# Mutating a minibinder against a putative pre-16S rRNA nuclease

The target was a putative pre-16S rRNA nuclease from the Parcubacteria group, possibly one domain of the full protein.

Target sequence: MKILGVDYGTKRIGLAITDADATMAFPHSVIKNDNKILENFSKVISDNDVKAIIIGESKNYKMEDNLIMEDIINLKKVLEKEFDLEVDLHPEVLTSAQAEFIQGKNDMIDASAASIILQSYLDSNKRDSNKKV

Starting 72-residue minibinder: SEEERLRRGLERFRLELSYNAFHGEPVDAEIAGRRVRASPDSLEFDASLFPPEVVEEIRRMWEAYREYVRSR

Backbone model:
């Protein structure tokens, strides 16, 4: 099953996708945050047979960041309703090494951030999770 | 420590595979000072230089990278 990772931004949205066994996350694409957002998600979901979606969330907010979280929560609800998929939030916490790595990848920064968020989700499920027992 | 160097090297290798997969590009990296070279067609490294669980992880990551590149 493939899982879609999402790095939400006010202007651009980074997308990442897993391999079929959900072993690794890969940068997929960057889409505009505009009135075609559902159309773009529909294409990616259909083309990749996506079965679940993970959206990154920020843990440390300023006033502007709180508005972004409201948009993230609304996106989660819309995607769940439109595509009948599980959509979960996952903390966006990058290590210094990950942040440095992304800075060197200018053409796919948003998609690379989405892949790191998605990989963090995959790594947390490999450790002692309720799903194993 | 050696375990920390291996862990950090594996994390960096995974990031490079993930990013380079988008363009179908190979990865020429070092994990704890040991060369690892990967392309969609080959994986080259001296397995005797790593613990067995690290060898398994390198191969698993390479297979995912290969699958992704070939499915595009």

The site joined a strand-and-loop segment of the target, including Met24, Ala25, Phe26 and Pro27, to a largely helical surface bearing Phe101, Met108, Ile116 and Asp123. All structures and binding effects described here were computed, not measured. Each candidate was built from and compared with the best design so far, termed the reference.

## R14W/L17Y

With R14W/L17Y, predicted affinity fell far below that of the starting design. In the binder's first helix, Arg14 had packed against target Met24 and Gln119 and formed a salt bridge with Asp123, while Leu17 only grazed Met24 and Phe26. Tryptophan cannot supply that charge, and both replacements added bulk, but no reliable pose emerged to distinguish these explanations.

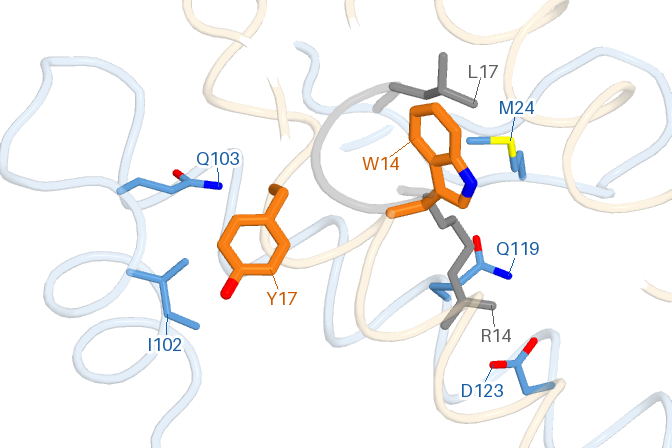
R14W/L17Y near target Met24, Gln119 and Asp123, with old side chains gray, new ones orange and target residues blue. In every panel, a dashed line is a polar contact in that particular model; some don't hold up in repeat predictions, and the text doesn't count them.

## R14F/L17I

Next came R14F/L17I, a looser predicted binder than the reference. Binder Phe14 kept the packing against target Met24 and Gln119 but lost the Asp123 salt bridge, and binder Ile17 remained peripheral. Packing alone apparently did not replace the charge pair.

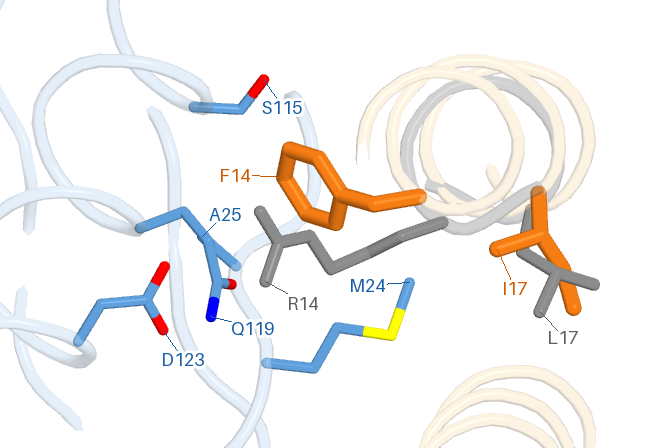
R14F/L17I beside target Met24, Gln119 and Asp123.

## R14N/L15D/F22I

R14N/L15D/F22I made the modelled binder stick far less tightly. Binder Leu15 had rested on target Phe101 and Ile116, and the binder's loop residue Phe22 on Met108. No dependable pose was obtained, although placing aspartate against a hydrophobic patch while removing the salt bridge was plausibly costly.

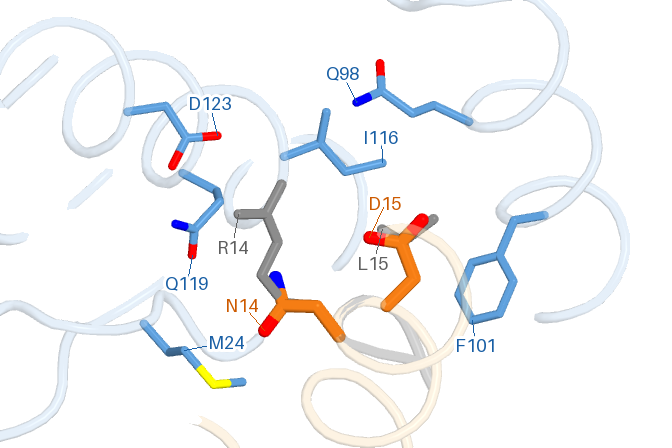
R14N and L15D laid onto the earlier pose, near target Phe101, Ile116 and Asp123.

## E11Q/S18F

If tested, E11Q/S18F would be expected to finish far behind the reference. Binder Glu11 had hydrogen-bonded to target Gln98, and binder Ser18 to the backbone of target Ala25. Phenylalanine lacks serine's hydroxyl and may have been too large there, though the binding mode was unresolved.

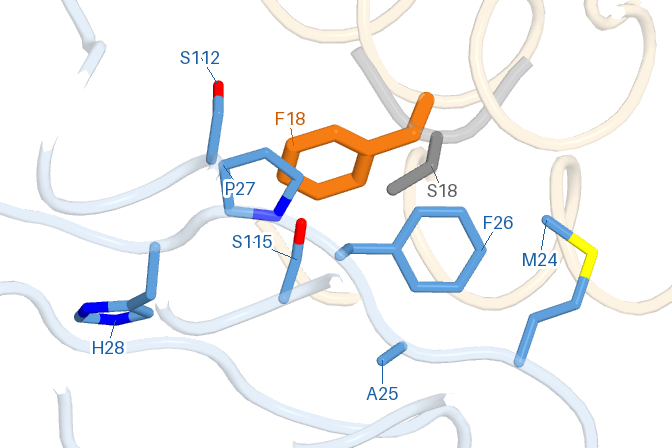
S18F laid onto the earlier pose, near target Ala25, Phe26 and Pro27.

## M61K/Y65L

The M61K/Y65L variant underperformed the reference in predicted binding. In the binder's second helix, Lys61 still packed on target Met24 but brought a positive charge close to target Lys126. Binder Leu65 engaged target Phe26 more than tyrosine had, while contacts with target Gln98 and Ile116 disappeared elsewhere. Repulsion and these losses may have outweighed the new packing.

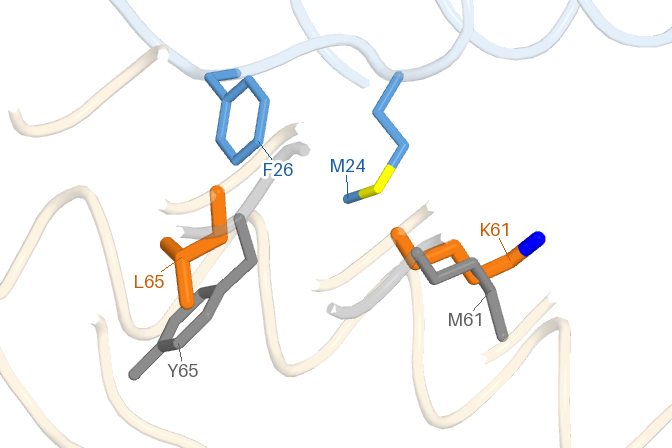
M61K/Y65L beside target Met24 and Phe26.

## L15M/Y68H

L15M/Y68H greatly improved predicted binding and became the reference. Binder Met15 retained leucine's contacts with target Phe101 and Ile116 and also reached Gln98, consistent with a longer, flexible side chain fitting this surface. Binder His68 stayed on target Phe26 but gave up tyrosine's packing on Ile17 and its hydrogen bond to the Pro27 backbone. Neither mutation could be credited alone.

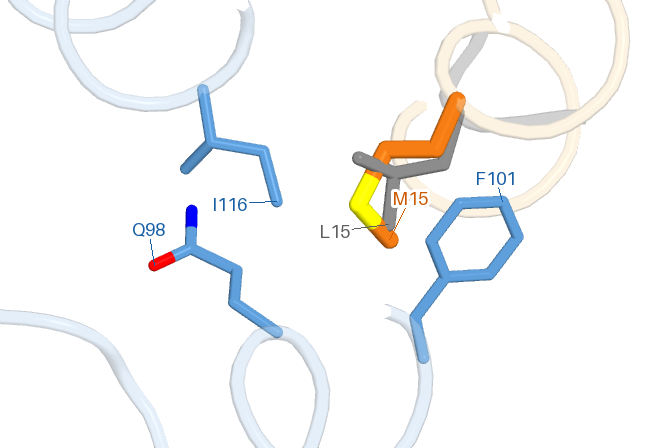
L15M beside target Gln98, Phe101 and Ile116.

## E11I/L17E/A64W

Computed affinity for E11I/L17E/A64W dropped sharply, and no credible pose was found. Isoleucine could not reproduce binder Glu11's hydrogen bond to target Gln98. Near target Met24, the binder also acquired a charge at position 17 and a large ring in place of Ala64, either of which might have disturbed packing.

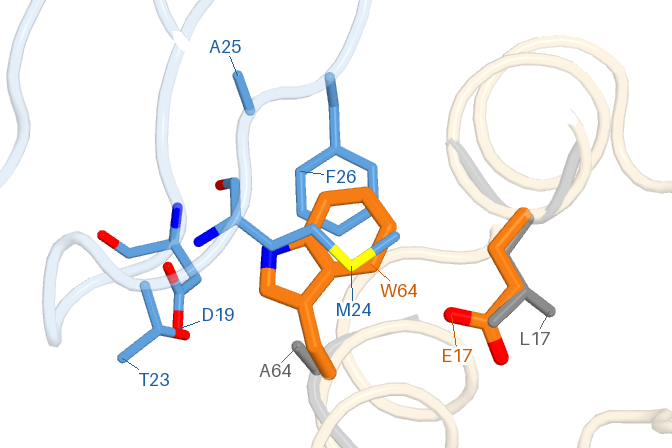
A64W and L17E laid onto the earlier pose, near target Asp19, Met24 and Phe26.

## R14A/Y19L

The following candidate, R14A/Y19L, was a looser predicted binder than the reference. Binder Ala14 lost the salt bridge and scarcely reached target Met24. Binder Leu19 kept target Phe101 but traded tyrosine's Lys105 and Met108 contacts for Pro27 and Ser112. New polar contacts, including a salt bridge from binder Glu57 to target Lys126, apparently did not compensate.

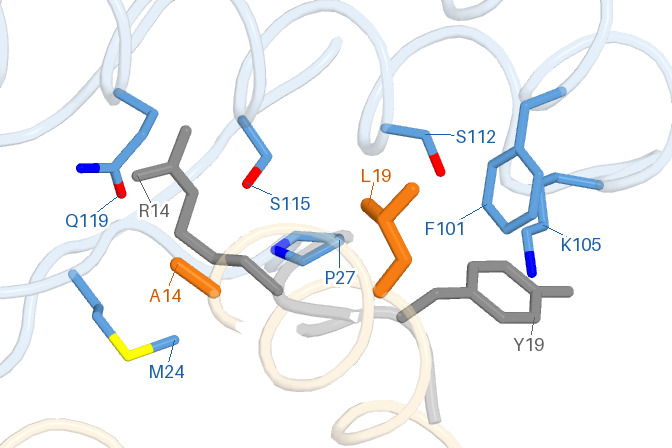
Y19L/R14A among target Met24, Pro27, Phe101, Ser112 and Gln119.

## R14Y/L17V/Y19F

R14Y/L17V/Y19F made the binder stick much less tightly in the prediction. Binder Tyr14 gained hydrogen bonds involving target Ala25 and Ser115, Val17 packed on target Met24, and Phe19 preserved tyrosine's packing. The missing Asp123 salt bridge was a possible cause, but the contacts did not explain the size of the decline.

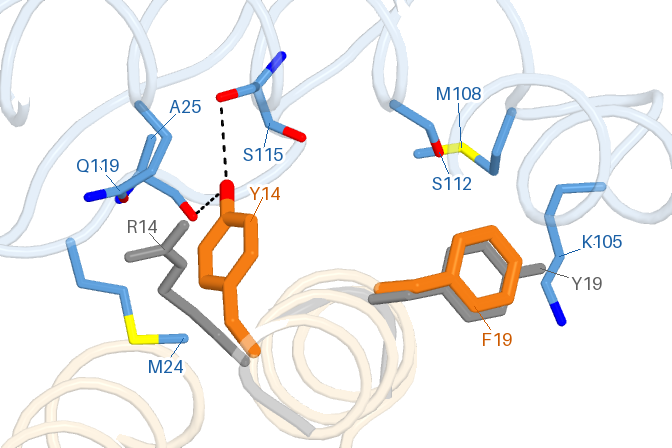
R14Y and Y19F near target Met24, Ala25, Lys105, Met108 and Ser115.

## R12A/H68Y

R12A/H68Y would be expected to trail the reference in a test. Shortening binder Arg12 removed its packing on target Phe101, while binder Tyr68 recovered the contacts with target Ile17 and the Pro27 backbone. Either the Arg12 contact mattered, or histidine suited position 68 better despite touching less.

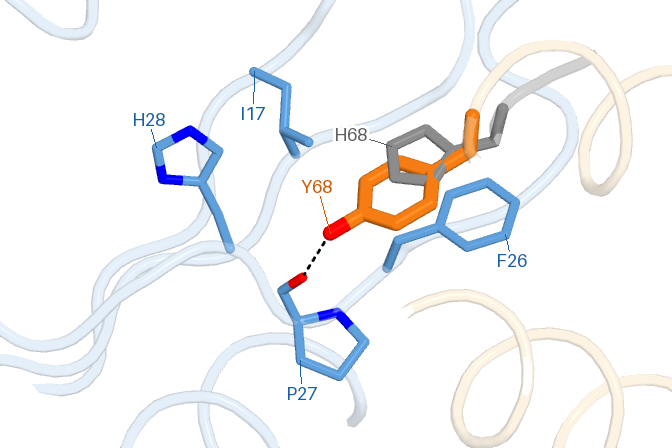
H68Y beside target Ile17, Phe26 and Pro27.

## Y19M/F22Y

The Y19M/F22Y variant outperformed the reference in predicted binding and replaced it. Binder Met19 kept target Phe101 and Lys105, released Met108, and reached Pro27, Ser112 and Ile116. Binder Tyr22 held target Met108 as phenylalanine had. Methionine's flexibility may have let it fill the space between the target's strand and helices, offsetting contacts lost by binder Glu11 and Met15, although it was not tested alone.

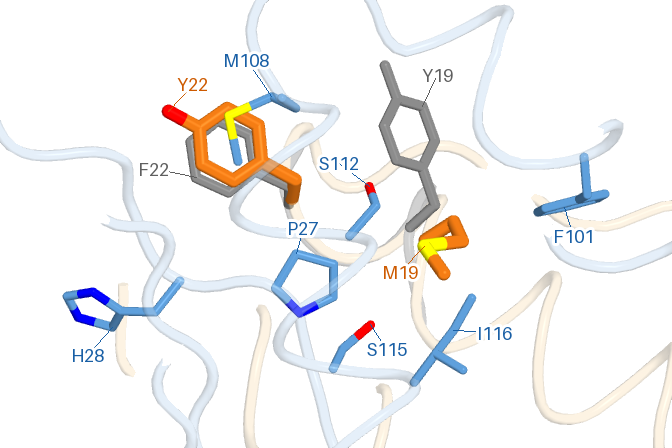
Y19M/F22Y among target Pro27, Phe101, Met108, Ser112 and Ile116.

## S18I/Y22M/H68M

Predicted affinity diminished greatly with S18I/Y22M/H68M, and the pose shifted. Binder Ile18 exchanged the hydrogen bond to the target Ala25 backbone for packing on Phe26 and Pro27. Binder Met22 left target Met108 for Pro27, and binder Met68 added target Ile17. Losing serine's anchor may have permitted the shift, which also brought binder Arg60 and Glu67 near like charges on the target.

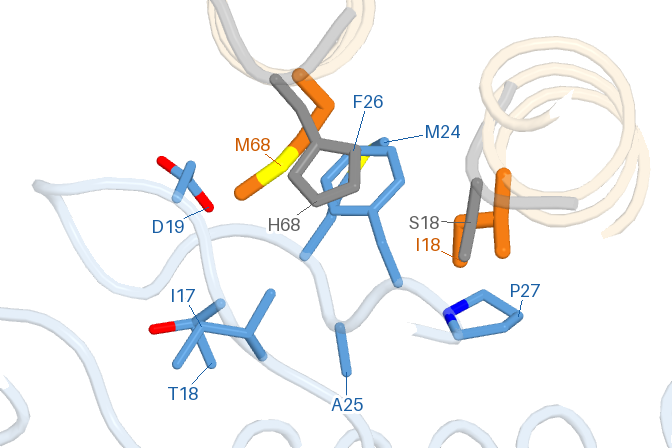
S18I and H68M near target Ile17, Ala25, Phe26 and Pro27.

## Y22M/H68I

Y22M/H68I yielded a looser predicted binder than the reference. Binder Met22 touched target Pro27 as well as Met108, and binder Ile68 touched target Asp19 as well as Phe26. However, binder Met19 lost target Ile116, and binder Glu67 approached the likewise negative target Asp19. These changes, or the removal of both rings, may have cancelled any benefit.

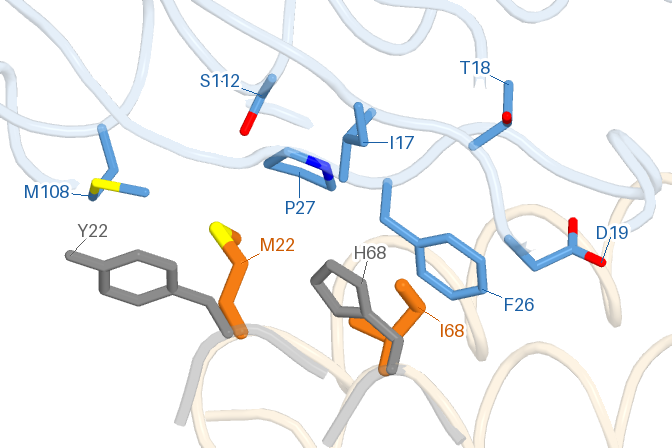
Y22M/H68I near target Asp19, Phe26, Pro27 and Met108.

## R14N/E16H/Y22N

R14N/E16H/Y22N left the modelled binder holding on far less tightly. Binder Asn14 lacked the Asp123 salt bridge, while His16 packed on target Phe101 as glutamate had. Binder Asn22 traded packing on target Met108 for a hydrogen bond to the Pro27 backbone, and binder Met61 lost target Met24. The combined loss of charge pairing and hydrophobic contact was a likely cause.

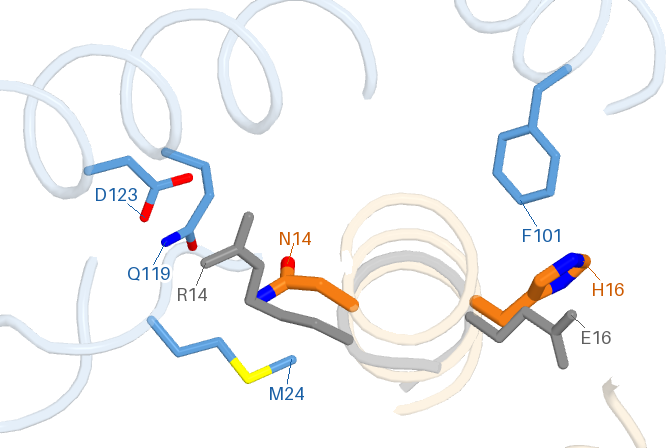
R14N and E16H near target Met24, Phe101, Gln119 and Asp123.

## E57A/A64L/R72Q

E57A/A64L/R72Q was predicted to come out ahead and became the reference. Binder Leu64 packed on target Asp19, Thr23 and Met24, gaining Thr23 and giving up alanine's Phe26 contact. Binder position 57 had no stable contact before or after, and Gln72 lost only arginine's glancing approach to target Pro27 and His28. Fuller packing by leucine was plausible, but the mutations were not separated.

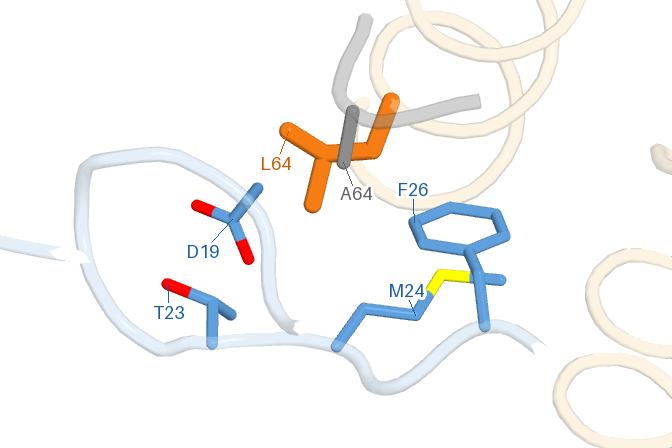
A64L beside target Asp19, Thr23, Met24 and Phe26.

## R14V/A21P

The R14V/A21P variant fell far short of the reference in computed binding and adopted a different pose. Binder Val14 lay on target Met108, away from arginine's former partners, and binder Pro21 lost alanine's packing on target Phe26. Proline, which lacks a backbone amide hydrogen, may have distorted the end of the first helix.

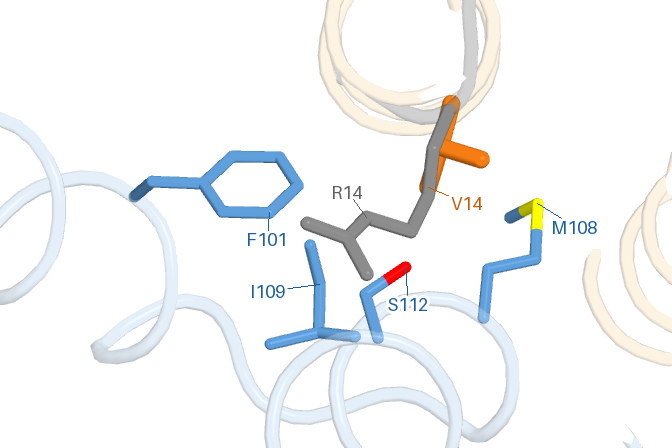
R14V with the old binder laid onto the new pose, near target Phe101, Met108 and Ser112.

## A21P/H68F

A21P/H68F greatly weakened predicted binding. Binder Phe68 stayed on target Phe26, but Pro21 left it and only brushed target Lys105. Despite some new contacts, the unmutated binder residues Arg14, Ser18 and Tyr22 lost their links to target Asp123, Ala25 and Met108, respectively, again suggesting a disturbed helix.

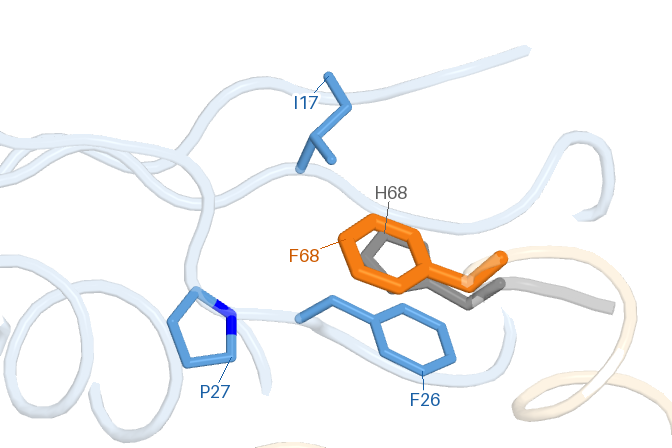
H68F beside target Ile17, Phe26 and Pro27.

## R14W/A21Y

With R14W/A21Y, expected affinity declined steeply and no trustworthy pose remained. Tryptophan removed the charge that paired with target Asp123, and tyrosine may have been too bulky where binder Ala21 had met target Phe26.

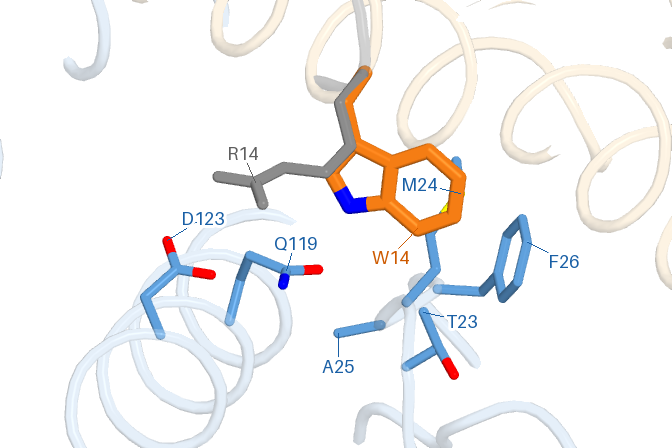
R14W laid onto the earlier pose, near target Met24, Gln119 and Asp123.

## The final design and the target's preferences

The best design combined L15M/Y68H, Y19M/F22Y and E57A/A64L/R72Q. It was predicted to bind far better than the start, with a confidently modelled interface.

Final sequence: SEEERLRRGLERFRMELSMNAYHGEPVDAEIAGRRVRASPDSLEFDASLFPPEVVEAIRRMWELYREHVRSQ

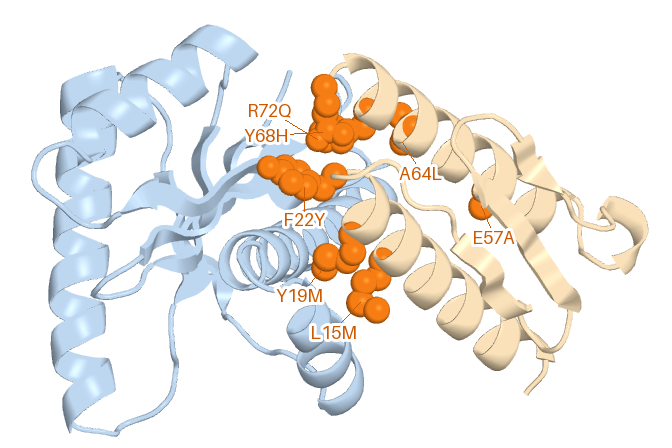
The final complex, with the target pale blue, the binder pale orange and side chains that differ from the start as orange spheres.

Because mutations always came in groups, preferences at single positions remained inferences. The predictions favored retaining binder Arg14 opposite target Asp123, since every candidate replacing it fared worse, and a small hydrogen-bonding serine at binder position 18 against the target Ala25 backbone. They favored flexible, hydrophobic methionines at binder positions 15 and 19 around target Phe101, a small alanine at 21 against Phe26, and an aromatic residue at 22 on Met108.

On the binder's second helix, the favored arrangement placed Met61 and Leu64 on target Met24 and His68 on Phe26. Binder Asn20 and Arg60 added polar links to target Lys105 and Asp21, respectively, but were never varied. The predictions argued against proline or a large ring at binder position 21, bulky hydrophobic residues at 18, aspartate at 15, tryptophan at 64, and like charges near target Asp19 or Lys126. Extra contacts were generally not enough when an established anchor was lost.